Designing a minibinder for an archaeal response regulator

The target is a response regulator transcription factor from Archaea.

Target sequence: MAKILTIDDEPGINDLLKIMLKKRGHETIQALSGEEGIEILKKEKVDLVLLDVMMFGIDGWETLRRIRENEATKDMPVIMVTVRGAEIDKEESFSKKADAHITKPIVMEQLLRTVDWVLKQAKRRSTA

Starting binder sequence: SGLDGLKAIIKKELYEKMKESDNNEKIFHQIKKKYYKIFKKIIIKERGEELGIDEDGNSEESKKIISRHFDKAVVGVMEEVLDQLDKEKQ

The predicted pose of the binder on its target:
């Protein structure tokens, strides 16, 4: 069981992510902006971030950059949620800082497999 | 109530769609597009004063209230359907 921060400016998608992640026994904290998500990371223990790229305010790539620049959060496992293909190609320099990518539309089995894998990799690193 | 009747209609459609596909985000947006206007009419009539919704629901604040309640209603029914489908696999 992990505590997962979902960052998406569409509240209904955060709700949908919550019910999907609950199928693996995960808890969620929701943020509606990159700024709100960063503030939550300062105050709460979070095991993984699901980060939408296309948001008003700071976008997901800028949010990731800020997470990686902060010494307290630089090693936070982050999964980017992107639109098909073109966004990753144009942001290649930033994509190397994410732990994984999921292309929209979000499919539950892909989401759960990716989350499980990223959490497993993070656990292995923390025990080394 | 009208909201309960609408949820029952949505649940039947969600069951049929979610039984055939695990693309839940696409299904969520399809249901929202199809049923938003009906939901708006019913929620204004049945809960408008309680929730502080304008008579026509067209102010920005009223639109936000309606949208948030609709999201929660649809996702809540989707959770019920997921639970039902899981039981059918056992």
């Amino acid at each position: 069981m992990a505590k997962i921060l979902t960052i998406d400016d569409e509240p209904g998608i955060n709700d949908l992510l919550k019910i999907m992640l609950k199928k693996r026994g995960h808890e969620t904290i929701q943020a509606l902006s990159g700024e709100e998500g960063i503030e939550i990371l300062k105050k709460e223990k979070v095991d993984l971030v699901l980060l939408d790229v296309m948001m008003f305010g700071i976008d997901g790539w800028e949010t990731l950059r800020r997470i990686r620049e902060n010494e307290a959060t630089k090693d936070m496992p982050v999964i980017m949620v992107t639109v098909r293909g073109a966004e990753i190609d144009k942001e290649e320099s930033f994509s190397k800082k994410a732990d994984a990518h999921i292309t929209k539309p979000i499919v539950m089995e892909q989401l759960l497999r990716t989350v499980d894998w990223v959490l497993k990799q993070a656990k292995r690193r923390s025990t080394a | 109530s009208g909201l309960d009747g609408l949820k029952a209609i949505i649940k039947k459609e969600l069951y049929e769609k979610m039984k055939e596909s695990d693309n839940n985000e696409k299904i969520f947006h399809q249901i929202k597009k199809k049923y938003y206007k009906i939901f708006k009419k019913i929620i204004i009539k049945e809960r408008g004063e309680e929730l502080g919704i304008d008579e026509d629901g067209n102010s920005e604040e009223s639109k936000k209230i309606i949208s948030r309640h609709f999201d929660k209603a649809v996702v809540g029914v989707m959770e019920e359907v997921l639970d039902q489908l899981d039981k059918e696999k056992q």

All structures and outcomes here are computed rather than measured, with a model's score for the interface standing in for binding.

The first mutant combines H29R and L82M. Binder H29 hydrogen-bonds to target E10, and binder L82 rests against target I19, K23 and M108. The predicted effect is strongly positive, and this mutant becomes the baseline. R29 forms a salt bridge with E10, despite the like charge of target K104 nearby, while M82 keeps I19 and M108. Binder E25 gains a backbone hydrogen bond with target I106 but loses its salt bridge to K104. Better charge pairing at E10 may help, though neither swap can be credited alone.

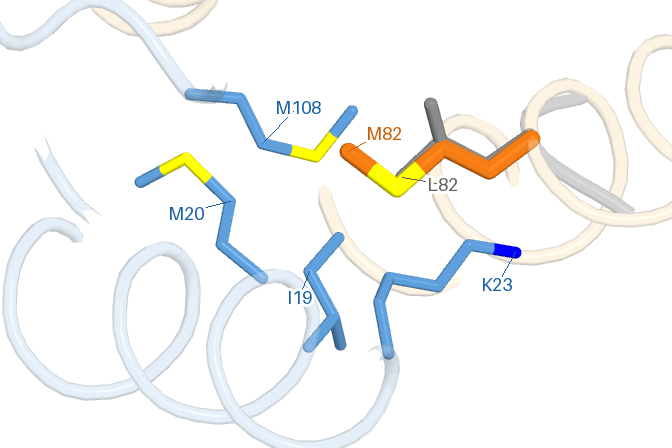
L82M with target I19, M20, K23 and M108; in close-ups the old side chain is gray, the new one orange and target residues blue. These views use one predicted model apiece and draw its polar contacts as dashes; a bond that most other predictions lack is treated as absent in the text.

Next come N24D and R29I. Binder N24 touches target L16 and M20 and shares a backbone hydrogen bond with I106, while R29 pairs with target E10. The mutant is inferior by the score. D24 retains only M20, and I29 finds no lasting partner. Both the lost salt bridge and a new charge beside hydrophobic residues are plausible costs.

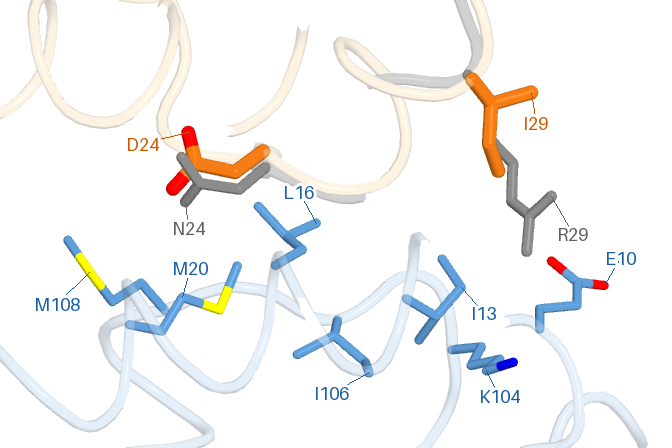
N24D and R29I with target E10, L16, M20, I106 and neighbors.

K89R changes a residue in the binder's third helix that has no stable contact with the target. The predicted effect is neutral. Arginine stays out of the interface too, which probably explains why.

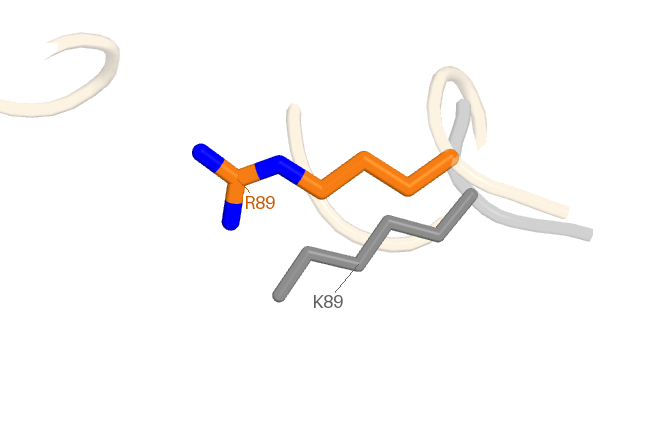
K89R, with no target residue close enough to draw.

The following mutant carries E25P and E79I. Binder E25 lies against target I13, K104, P105 and I106, hydrogen-bonding to the I106 backbone. Binder E79 touches target I19 and forms a salt bridge with K22. By the score, the pair is far inferior, and the model cannot place the binder reliably. Proline lacks a backbone NH and can distort a helix, while isoleucine cannot pair with lysine, so either swap could be responsible.

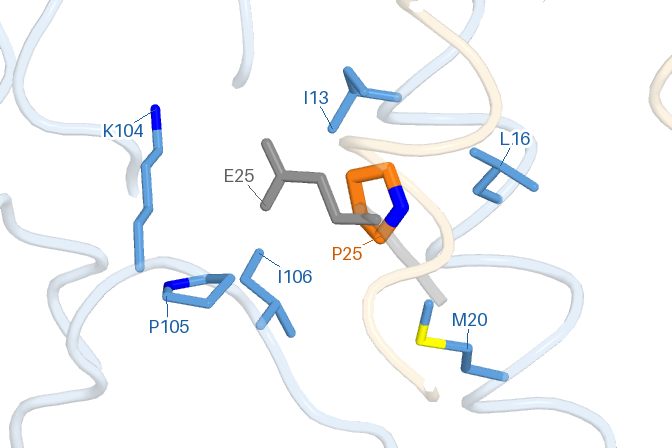
E25P with target I13, K104, P105, I106 and neighbors.

N23S and F28Y are tried together. Binder N23 sits in a loop against target P105 and V107, and F28, in the second helix, covers target G12, I13 and L16. The score is essentially unchanged, so the baseline stays. S23 only grazes target residues 105 to 107, and Y28 keeps G12 and I13. Tyrosine preserves the aromatic ring, which may be why it is tolerated.

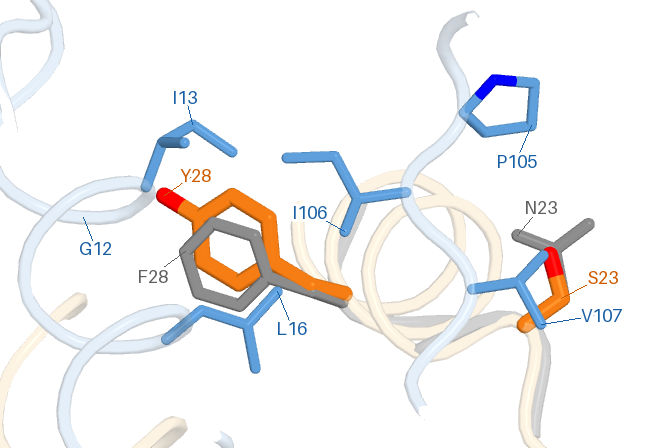
F28Y and N23S with target G12, I13, L16, P105, I106 and V107.

F28V puts valine in place of the binder's ring over target G12, I13 and L16. Here the predicted effect is strongly negative. No dependable arrangement of the complex emerges. Glycine has no side chain and leaves room on the target's helix, which valine is probably too small to fill.

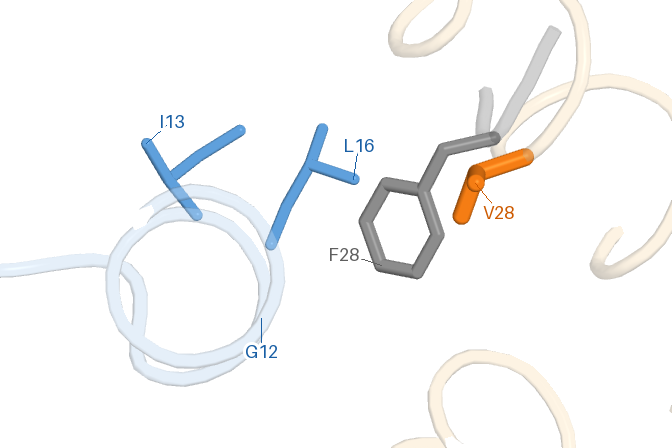
F28V with target G12, I13 and L16.

R29K and R68K exchange binder arginines for lysines. R29 pairs with target E10, while R68 touches target P11 and pairs with D15. The mutant proves far inferior by the score. K29 still reaches E10, but K68 loses its partners, and binder K72 takes up D15. Binder F28 also leaves target L16. Arginine's broad, flat tip may offer something lysine lacks, but the contacts do not reveal which swap matters.

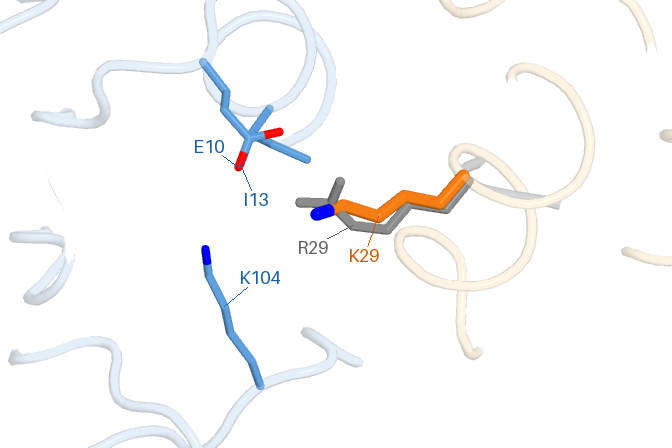
R29K with target E10, I13 and K104.

F28M offers a long, flexible side chain where the binder's phenylalanine meets target G12, I13 and L16. A large negative effect is predicted. M28 touches the same residues, but binder D22 loses its hydrogen bonds to the backbone of target M108 and E109. A rigid ring may seat the binder in a way that a flexible chain cannot.

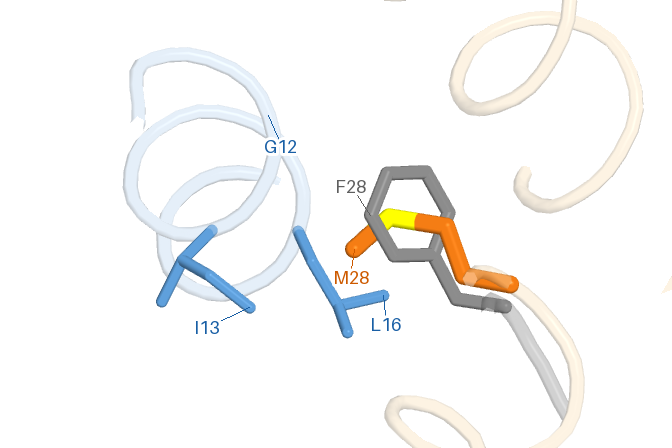
F28M with target G12, I13 and L16.

D22E lengthens a binder loop residue that hydrogen-bonds to the backbone of target M108 and E109, close to E109's like charge. Mutant and baseline score about equally. E22 keeps those bonds and adds contact with M108, yet the unfavorable charge remains, so the two acids seem to do much the same job.

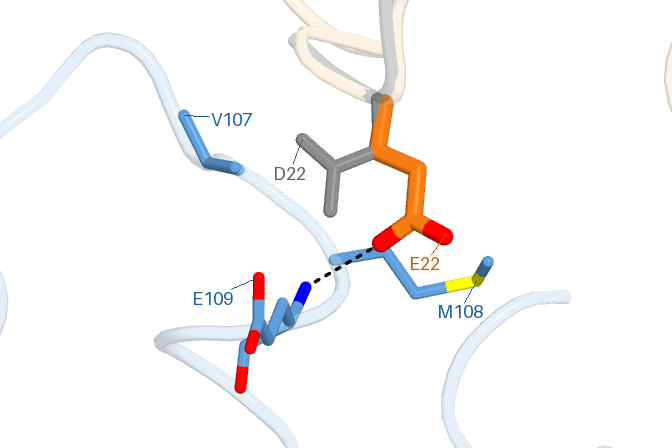
D22E with target V107, M108 and E109.

R68L replaces the binder arginine that touches target P11 and pairs with D15. The predicted effect is negligible. L68 stays against P11, and binder K72 forms a salt bridge with D15, perhaps compensating. Position 68 therefore seems not to need a charge. This casts some suspicion on R29K in the earlier lysine mutant, without isolating it.

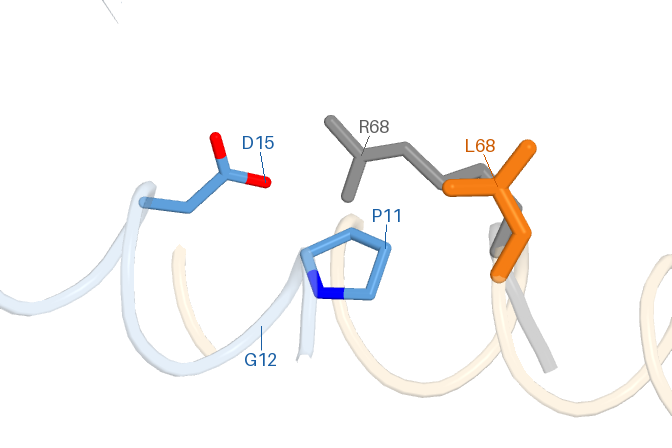
R68L with target P11, G12 and D15.

R47A trims a residue of the binder's second helix that has no persistent target partner. The score hardly moves. Alanine makes no contact either and suits a helix, so the interface presumably is undisturbed.

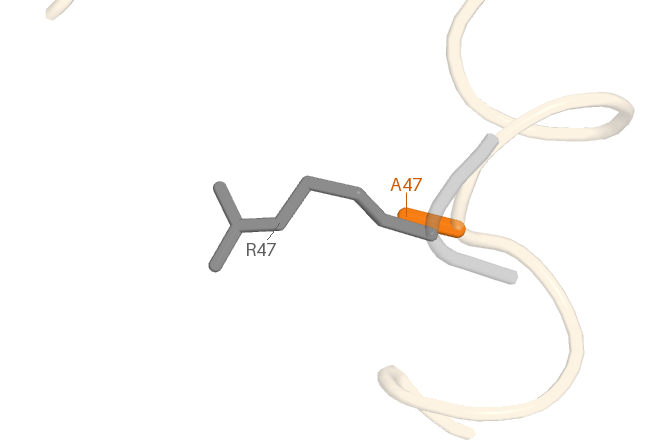
R47A, with no target residue near enough to show.

Another mutant pairs K26M with F28I. Binder K26 just brushes target P105, while F28 lies over target G12, I13 and L16. The predicted effect is heavily negative, and the binder's placement becomes uncertain. Given the valine and methionine results, loss of the ring is the likelier cause, although K26M may contribute.

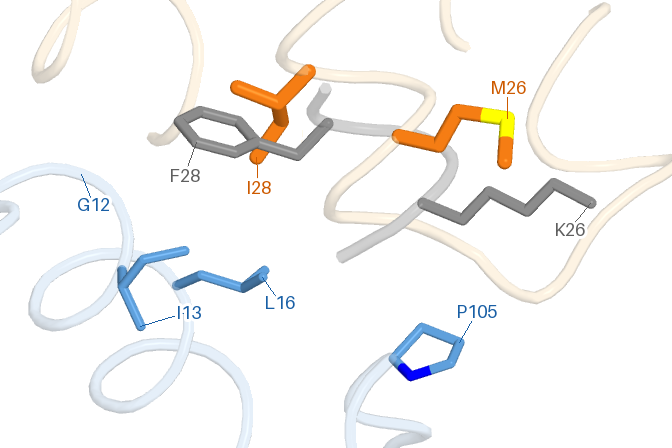
F28I and K26M with target G12, I13, L16 and P105.

N24Y changes the binder asparagine that touches target L16 and M20 and bonds to the backbone of I106. This mutant is superior by the score and becomes the baseline. Y24 gives up that hydrogen bond but lies against L16, M20 and M108. Binder M82 shifts from target M108 to K23, and binder D83 loses its salt bridge to K23. A large ring probably covers this leucine and methionine patch better than a small polar group does.

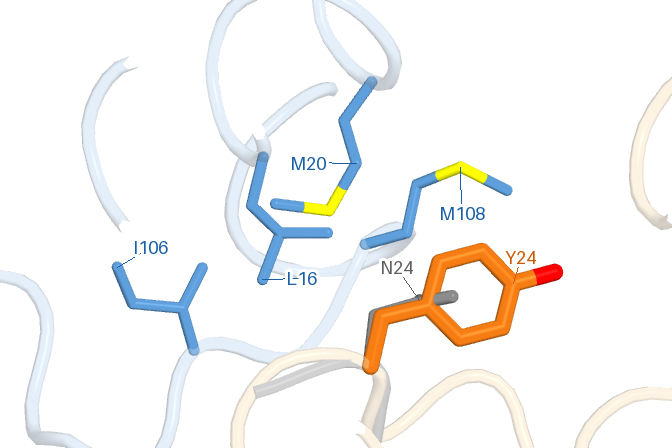
N24Y with target L16, M20, I106 and M108.

D71S and V75S both fall in the binder's third helix. D71 sits against target G12 and hydrogen-bonds to its backbone, while V75 contacts target D15, L16 and I19. Against the new baseline, the pair is far inferior by the score. Both serines only skim the target, and binder Y24 loses target L16. Small polar side chains likely leave this surface poorly covered, though the two swaps cannot be separated.

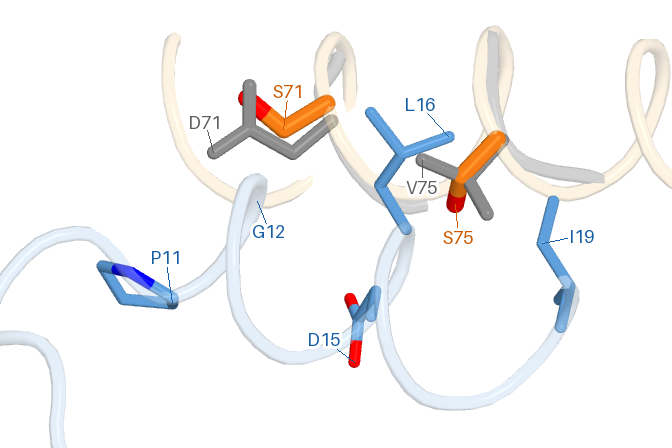
V75S and D71S with target P11, G12, D15, L16 and I19.

F28I is now tried alone, replacing the binder's ring at target G12, I13 and L16. The predicted effect is sharply negative. I28 manages only a glancing contact with L16. This swap is thus damaging without K26M, and hydrophobicity alone seems insufficient here: the site appears to need a broad, flat side chain.

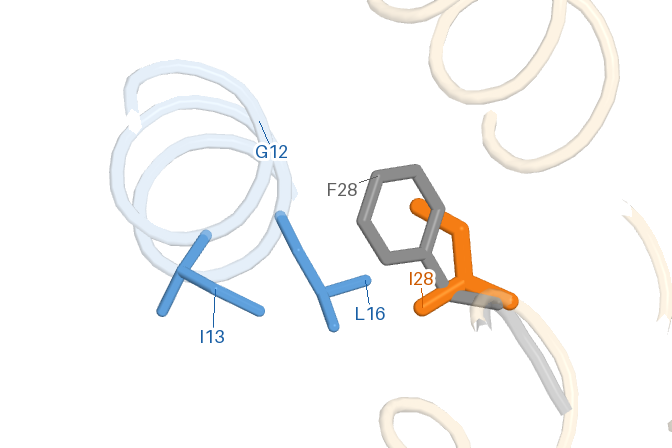
F28I with target G12, I13 and L16.

D86P, near the binder's C-terminus, replaces an aspartate that pairs with target K23. The score stays about level. P86 makes no lasting contact, but binder D83 resumes its salt bridge with K23, and M82 regains target M108. The neighboring acid probably compensates, and a proline so late in the helix may disturb little.

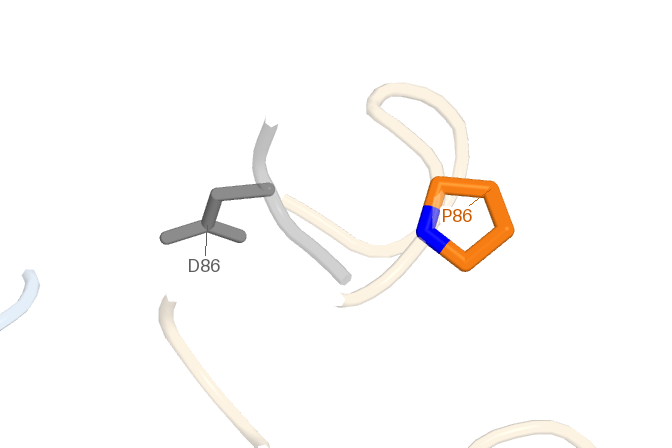
D86P, with the old binder laid onto the new pose and no target residue close enough to draw.

M82F introduces a ring where the binder's methionine touches target I19 and K23. The mutant is inferior by the score. F82 contacts K23 and M108 but loses I19, which both leucine and methionine reach. The stiffer, bulkier ring may fit this spot less well.

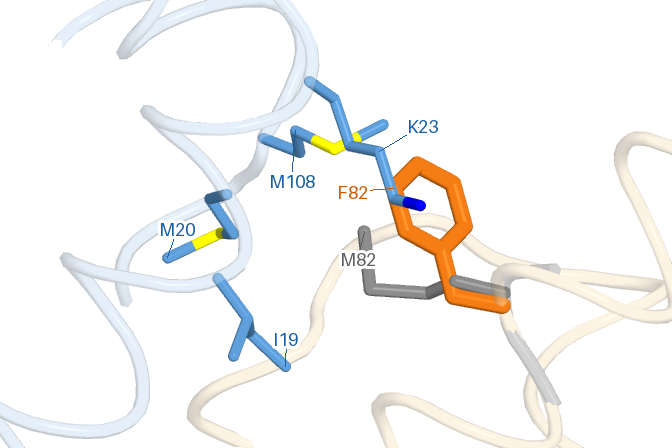
M82F with target I19, M20, K23 and M108.

The best design overall is the baseline carrying N24Y, H29R and L82M. It is far superior to the starting binder by the score, and its interface is predicted with confidence.

Final binder sequence: SGLDGLKAIIKKELYEKMKESDNYEKIFRQIKKKYYKIFKKIIIKERGEELGIDEDGNSEESKKIISRHFDKAVVGVMEEVMDQLDKEKQ

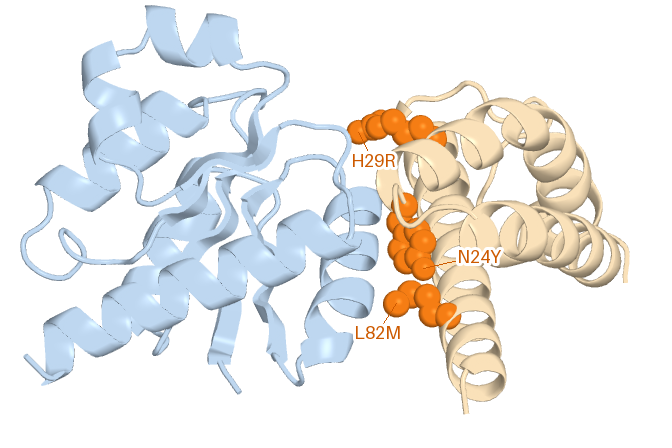
The final complex, with the target pale blue, the binder pale orange and side chains that differ from the start as orange spheres.

The predictions favor a binder that covers the target's hydrophobic surface with well-matched shapes. The clearest need is an aromatic ring at binder position 28, over target G12, I13 and L16; phenylalanine serves, and tyrosine appears tolerated. They also favor tyrosine at binder position 24, against target L16, M20 and M108, and methionine over phenylalanine at position 82, beside target I19.

Evidence from paired swaps supports keeping binder R29 opposite target E10, E25 at the backbone of target I106, D71 at target G12, and V75 and E79 around target I19, with E79 also pairing with target K22. Binder positions 47 and 89 look permissive, position 22 accepts either acid, and the charges at 68 and 86 seem dispensable when a neighbor can take over.

The predictions argue against valine, isoleucine or methionine at binder position 28 and, less conclusively, against aspartate at 24, proline at 25, isoleucine or lysine at 29, isoleucine at 79, and serines at 71 and 75.